Editing a minibinder against a DUF3012 domain protein

The surface this binder covers is a methionine-rich helical stretch, with a neighbouring loop and strand, on a DUF3012 domain-containing protein from Rhodobacterales. Nothing here is measured; every structure and every effect on binding is a model's prediction.

Target sequence: MIELLFTACLASTPGICEEKSLTFVDVTPMACMMGAQPELAKWQTEHPKFTVQGWKCRAVNLNAQNA

Starting binder, 81 residues: SREDRILRGLDAEERRLARELKRNFGGMSLTMAKNTVEWARANPDKFSQLVANLAPMMSPGELRVSLEVKRVAFRKAAEAQ

Predicted complex (target, then binder):
């Protein structure tokens, strides 16, 4: 499983930021890297109070998270 | 079909590209592929940069389809003017 981890900051107060994520099942790192900016563009359109400041793709161990 | 609903808004050439993206980028969903084609069309210069940045790490199939998406994105952007 791959997690698209990104930093979302308030557009009105850019110093106030949260770390957020999107989860992809059975996605390779390259597929995440290729699809990240398109996905985050959609996310930002849906959350206009935020701007995306940075992102990364990260592998996640599903068994560890469910234990 | 469910695929036809997901790909609604794309023409036949773009639908083919979305399916090729899904086939060549492991695990990419059809929705992710569609979003990528749409984003590339709306942002051809940024997509070109993305492909250039990732190209050294791409398989031949990944690179081939990425370059085709880029070519089509620039053509579609020019046609919209």
């Amino acid at each position: 499983m791959i997690e698209l981890l990104f930093t979302a900051c308030l557009a009105s107060t850019p110093g106030i930021c949260e770390e957020k994520s999107l989860t992809f099942v059975d996605v390779t790192p390259m597929a995440c890297m290729m699809g990240a900016q398109p996905e985050l563009a959609k996310w930002q359109t849906e959350h206009p109070k935020f701007t995306v400041q940075g992102w990364k793709c990260r592998a996640v161990n599903l068994n560890a998270q469910n234990a | 079909s469910r695929e036809d609903r997901i790909l609604r808004g794309l023409d036949a050439e773009e639908r083919r590209l979305a399916r090729e993206l899904k086939r060549n980028f492991g695990g990419m969903s059809l929705t992710m592929a569609k979003n990528t084609v749409e984003w590339a069309r709306a942002n051809p210069d940024k997509f070109s940069q993305l492909v250039a940045n990732l190209a050294p790490m791409m398989s031949p199939g990944e690179l081939r389809v990425s370059l085709e998406v880029k070519r089509v994105a620039f053509r579609k952007a020019a046609e919209a003017q």

Each candidate is made from, and compared with, the reference, meaning the best design so far. Edits are always to the binder, and target residues are identified as such.

1. Binder S66 only grazes target M34. Should I expect S66A to leave binding intact, or change it? Leave it about intact, the model predicts, so the start remains the reference. Alanine grazes the same methionine, suggesting that the hydroxyl contributes little.

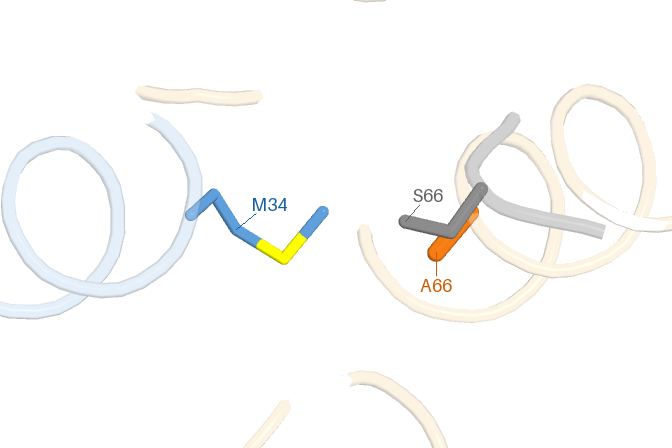
S66A beside target M34, with the old side chain gray, the new one orange and target residues blue. Here and below, any dashes link polar atoms that lie close in one sampled model; the text goes by what most predictions agree on, which may be fewer bonds.

2. Binder F25 rests against target M30, A31 and M34, and binder F47 against that same M34. Plainly, does F25R+F47L help or harm predicted binding? It harms it greatly. The model finds no reliable placement for the binder. Putting a charge into a nonpolar patch is a likely cause, though the smaller residue at 47 may contribute.

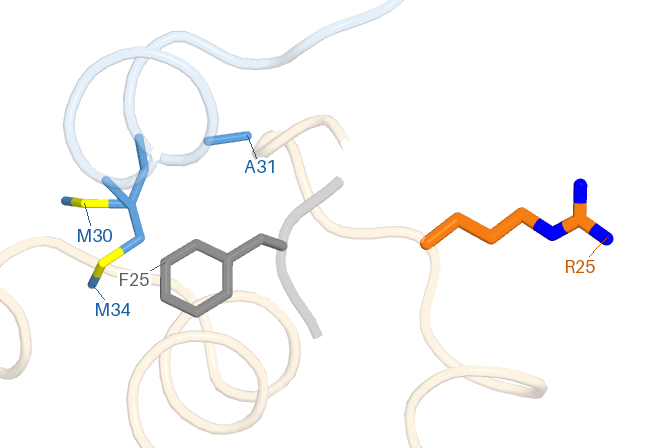
F25R, overlaid on the reference pose, with target M30, A31 and M34.

3. Binder E38 makes no lasting target contact, while L50 lies against target M34. Is E38F+L50F predicted to improve binding, or be a liability? It's a liability. F50 reaches target M33, M34 and W55, so the contacts alone don't explain the loss. The ring may fit awkwardly, or replacing a charge with phenylalanine at 38 may be costly.

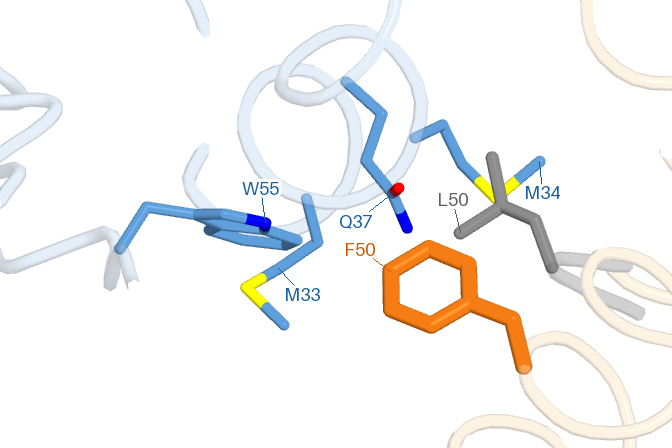
L50F with target M33, M34, Q37 and W55.

4. Binder N35 hydrogen-bonds to target E39. How would N35S change the modelled engagement? It leaves it essentially unchanged, and is not kept. Serine merely brushes target P38, E39 and K42, while binder M32 gains contact with target G35. The hydrogen bond seems dispensable, or its loss is offset.

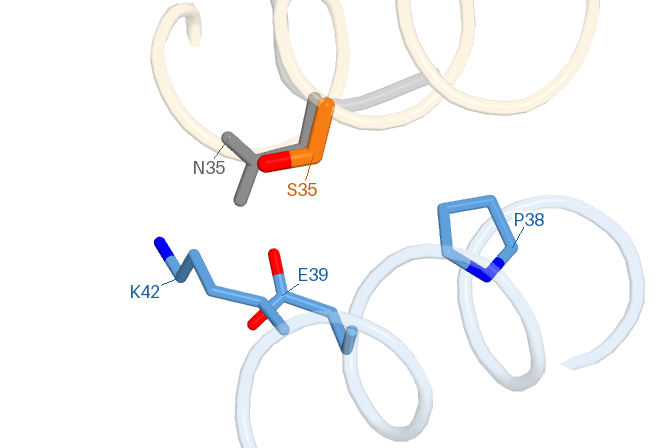
N35S with target P38, E39 and K42.

5. Binder F25, in helix 2, covers target M30, A31 and M34. Should I expect F25P to preserve binding, or change it? Change it, for the worse, by prediction. Proline makes no lasting target contact, and other contacts shift: binder G26 loses a hydrogen bond to target T28, for example, while binder E62 gains one. Losing the ring probably matters, and proline may also distort the helix.

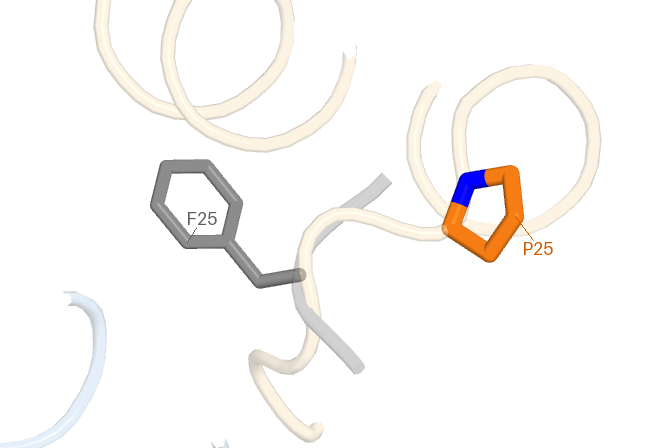
F25P, with the earlier binder overlaid on the new pose.

6. Binder G26 hydrogen-bonds through its backbone to target T28, and binder W39 leans on target Q37 and P38. Does G26S+W39L help or harm predicted binding? It harms it. The bound arrangement becomes uncertain. The loop may need glycine's backbone freedom, or leucine may cover too little of tryptophan's footprint.

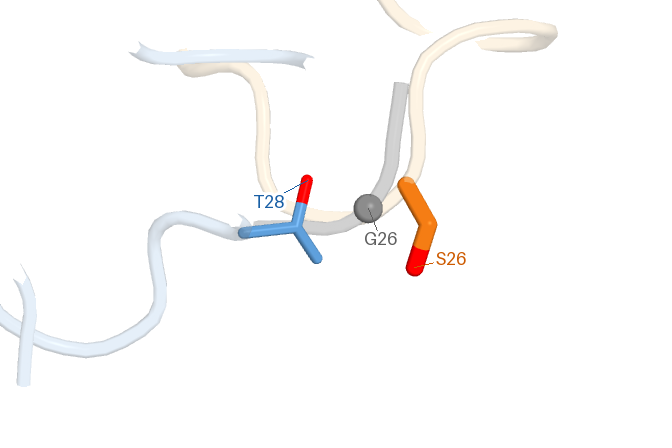
G26S with target T28.

7. Binder G27 skims target D26 and V27, while binder T36 sits against target M34 and P38. Does G27S+T36S improve predicted binding, or is it a liability? It's a liability. No dependable pose emerges. A less flexible loop or the loss of threonine's methyl group could each be responsible.

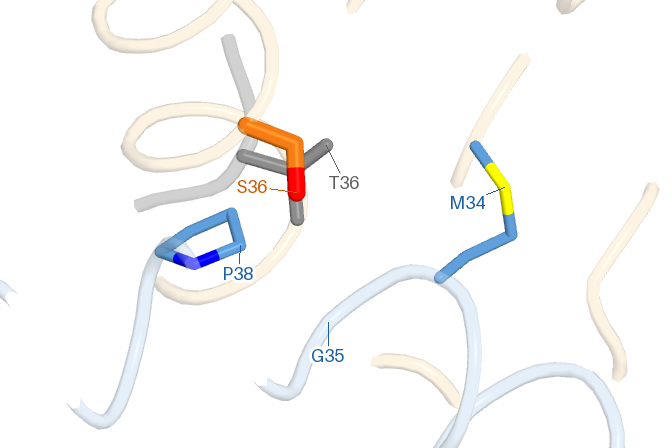
T36S with target M34, G35 and P38.

8. In binder helix 3, M32 meets target F24, and W39 meets target Q37 and P38. How would M32L+W39F change engagement? It weakens it in the model, which cannot place the binder with confidence. Both edits keep the side chains nonpolar, so reach and shape probably matter at one or both sites.

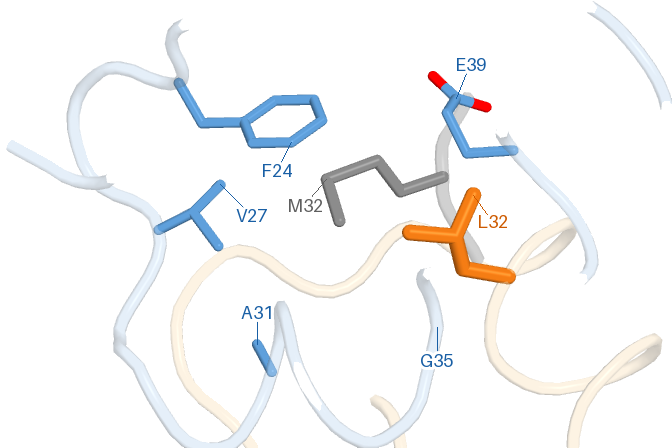
M32L with target F24, V27, A31, G35 and E39.

9. Binder E62 lies along target M30. Should I expect E62H to leave binding as it is? No, the prediction changes for the worse. Histidine still touches that methionine, but binder M28 and T36 lose contact with target M34. Those contacts also vanish harmlessly with S66A, so they do not readily explain the decline.

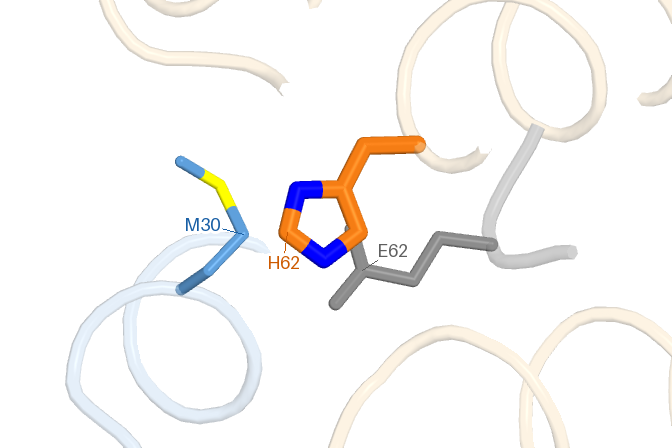
E62H with target M30.

10. Binder T36, in helix 3, touches target M34 and P38. Put plainly, does T36I help or harm predicted binding? It helps, and this candidate becomes the reference. Isoleucine keeps both contacts and adds target G35. Binder M32 also gains target G35, and target M34 exchanges its contact with binder M28 for one with M58. Isoleucine branches like threonine but has an ethyl group in place of the hydroxyl, which probably suits this nonpolar surface.

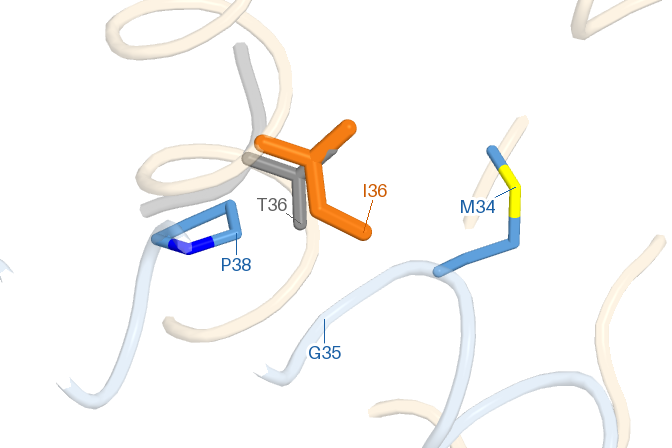
T36I with target M34, G35 and P38.

11. Binder F25 contacts target M30, A31 and M34, and binder I36 contacts target M34, G35 and P38. Does F25L+I36W improve modelled binding, or is it a liability? It's a severe liability. The binder has no trustworthy pose. Tryptophan may be too bulky so close to the target helix, and leucine may underfill the space at 25.

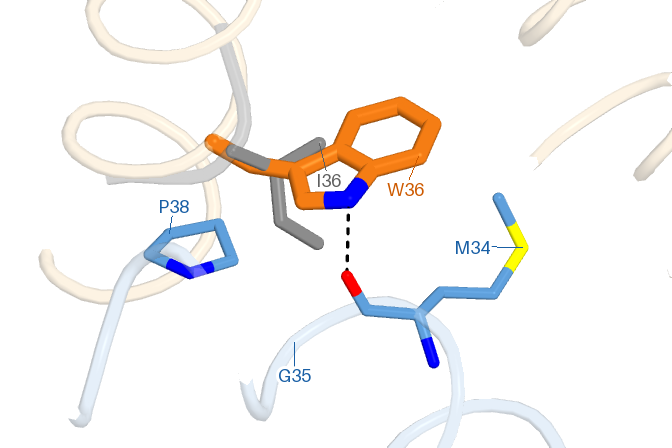
I36W with target M34, G35 and P38.

12. Binder G27 lightly touches target D26 and V27, and binder N35 hydrogen-bonds to target E39. How would G27W+N35H change predicted engagement? It weakens it sharply. W27 lies against target D26, V27 and T28, with a backbone hydrogen bond to V27. H35 keeps the bond to target E39 and reaches target K42. However, binder G26 loses its bond to the backbone of target T28, binder F25 loses target A31, and binder E62 loses target M30. The new contacts may come at the price of unseating more useful ones.

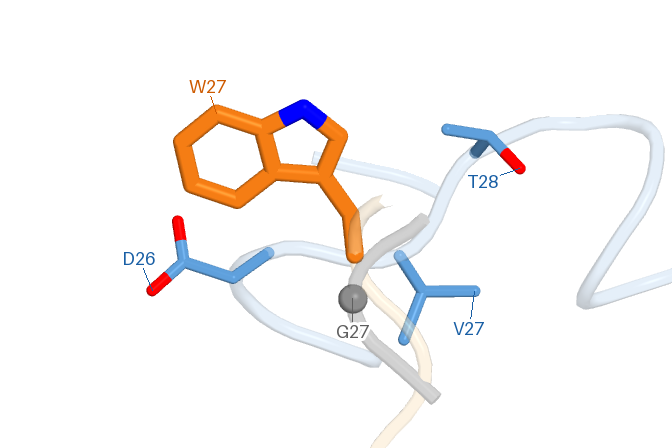
G27W with target D26, V27 and T28.

13. Binder L50 rests on target M34, and binder E62 on target M30. Should I expect L50Q+E62D to leave binding intact, or change it? Leave it roughly intact, by prediction, so the reference stands. Q50 still touches target M34 and hydrogen-bonds to its backbone and to target Q37, while D62 hardly reaches target M30. A gain and a loss may cancel, or both edits may be neutral.

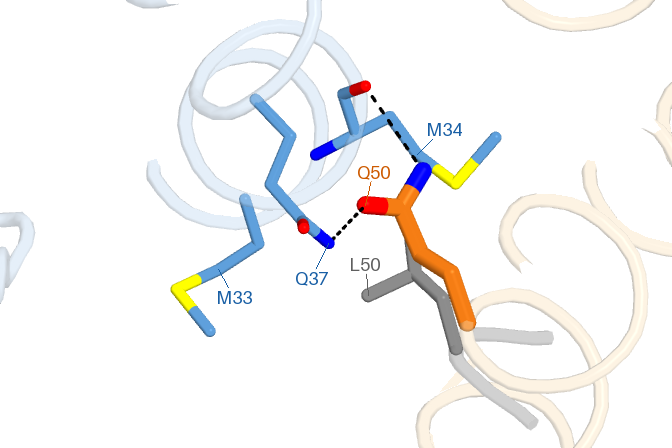
L50Q with target M33, M34 and Q37.

14. Binder R8 has no persistent target contact, whereas M32 touches target F24 and G35. Does R8A+M32R help or harm computed binding? It harms it. R32 retains target F24 but loses G35. A charged tip probably suits this site less well than methionine, although R8A could also affect the binder's fold.

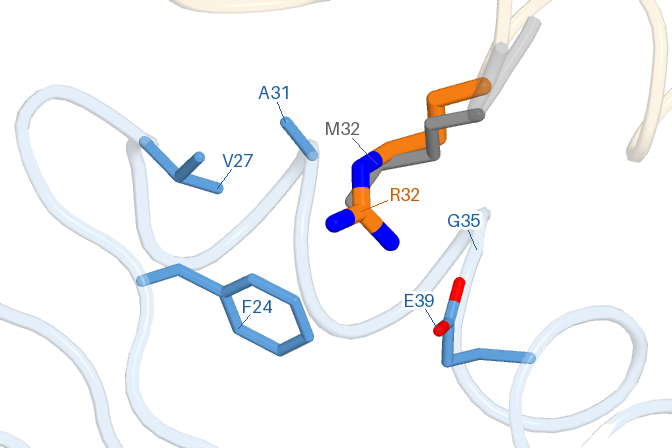
M32R with target F24, V27, A31, G35 and E39.

15. Binder L50 contacts target M34, while binder E68 has no regular partner on the target. Does L50N+E68K improve predicted binding, or is it a liability? It improves it, and both edits join T36I in the reference. N50 trades the methionine contact for a hydrogen bond to target Q37, and K68 stays out of steady contact. The amide may suit this spot, but glutamine made a similar bond without a net gain, and the charge reversal at 68 could contribute.

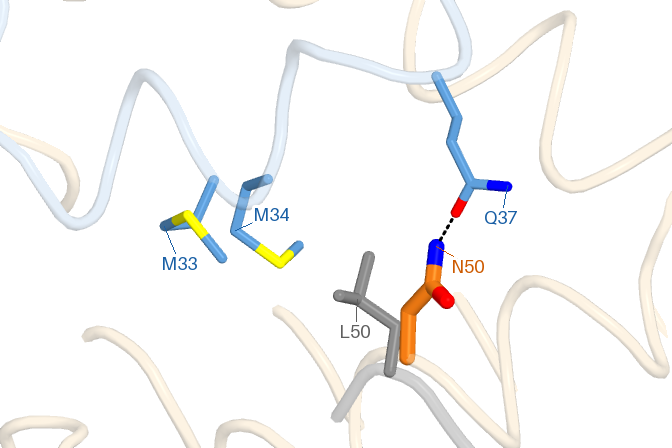
L50N with target M33, M34 and Q37.

16. Neither binder S29, in a loop, nor F74, in helix 5, consistently touches the target. How would S29P+F74K change modelled engagement? It strengthens it, and both edits enter the reference. P29 settles against target V27, while K74 makes no lasting contact. Proline may steady the loop as well as add nonpolar contact, though an indirect benefit from F74K is possible.

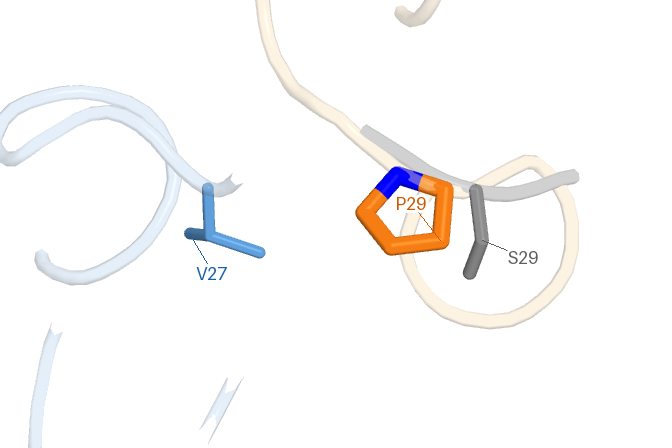
S29P with target V27.

17. Binder I36 meets target M34, G35 and P38, and binder L54 nestles among target M30, M33 and M34. Should I expect I36Y+L54D to preserve binding, or change it? Change it, much for the worse, the model predicts. Both new residues retain only target M34, which binder F47 no longer contacts. A carboxylate among methionines is probably costly, and tyrosine may be too large at 36.

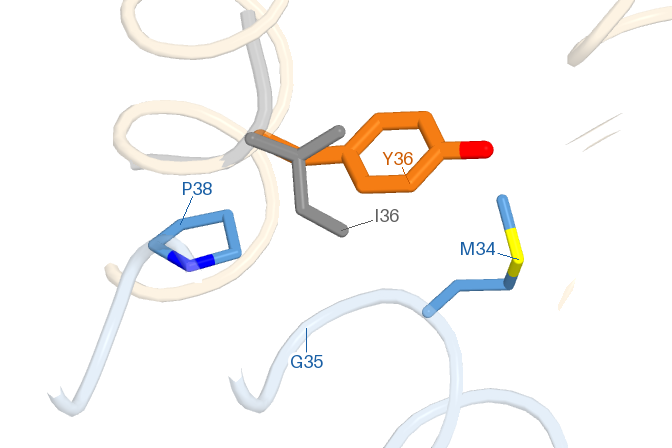
I36Y with target M34, G35 and P38.

The best design overall is candidate 16, carrying S29P+T36I+L50N+E68K+F74K. It is predicted to bind far better than the start, and its interface is modelled with confidence.

Final sequence: SREDRILRGLDAEERRLARELKRNFGGMPLTMAKNIVEWARANPDKFSQNVANLAPMMSPGELRVSLKVKRVAKRKAAEAQ

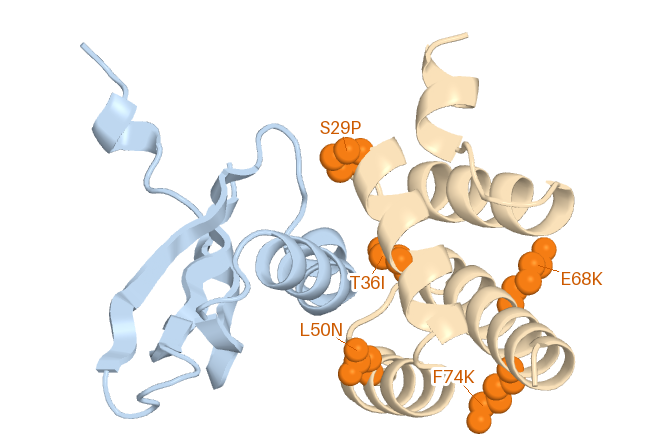
The final complex, with the target pale blue, the binder pale orange and the side chains that differ from the start as orange spheres.

Against this target, the predictions favor nonpolar cover over target M30, M33 and M34, supplied by binder F25, I36, F47, L54 and M58. The clearest evidence comes from single edits: isoleucine beats threonine at 36, phenylalanine beats proline at 25, and glutamate beats histidine at 62. Paired edits suggest keeping a flexible methionine at 32, beside target F24 and G35, and a broad tryptophan at 39, over target Q37 and P38.

Around that core, the favored design keeps binder G26 and G27, whose backbones hydrogen-bond to target T28. It also places binder P29 against target V27 and binder N50 by target Q37, though each arrives with a second edit that may share the credit. Binder positions 35 and 66 tolerate serine and alanine, respectively.

The predictions argue against charges at binder 25, 32 and 54, bulky aromatics at 27, 36 and 50, and a smaller side chain at 39, with the caution that all of these come from paired edits. They favor side chains that fit while preserving the existing pose over ones that simply touch more of the target.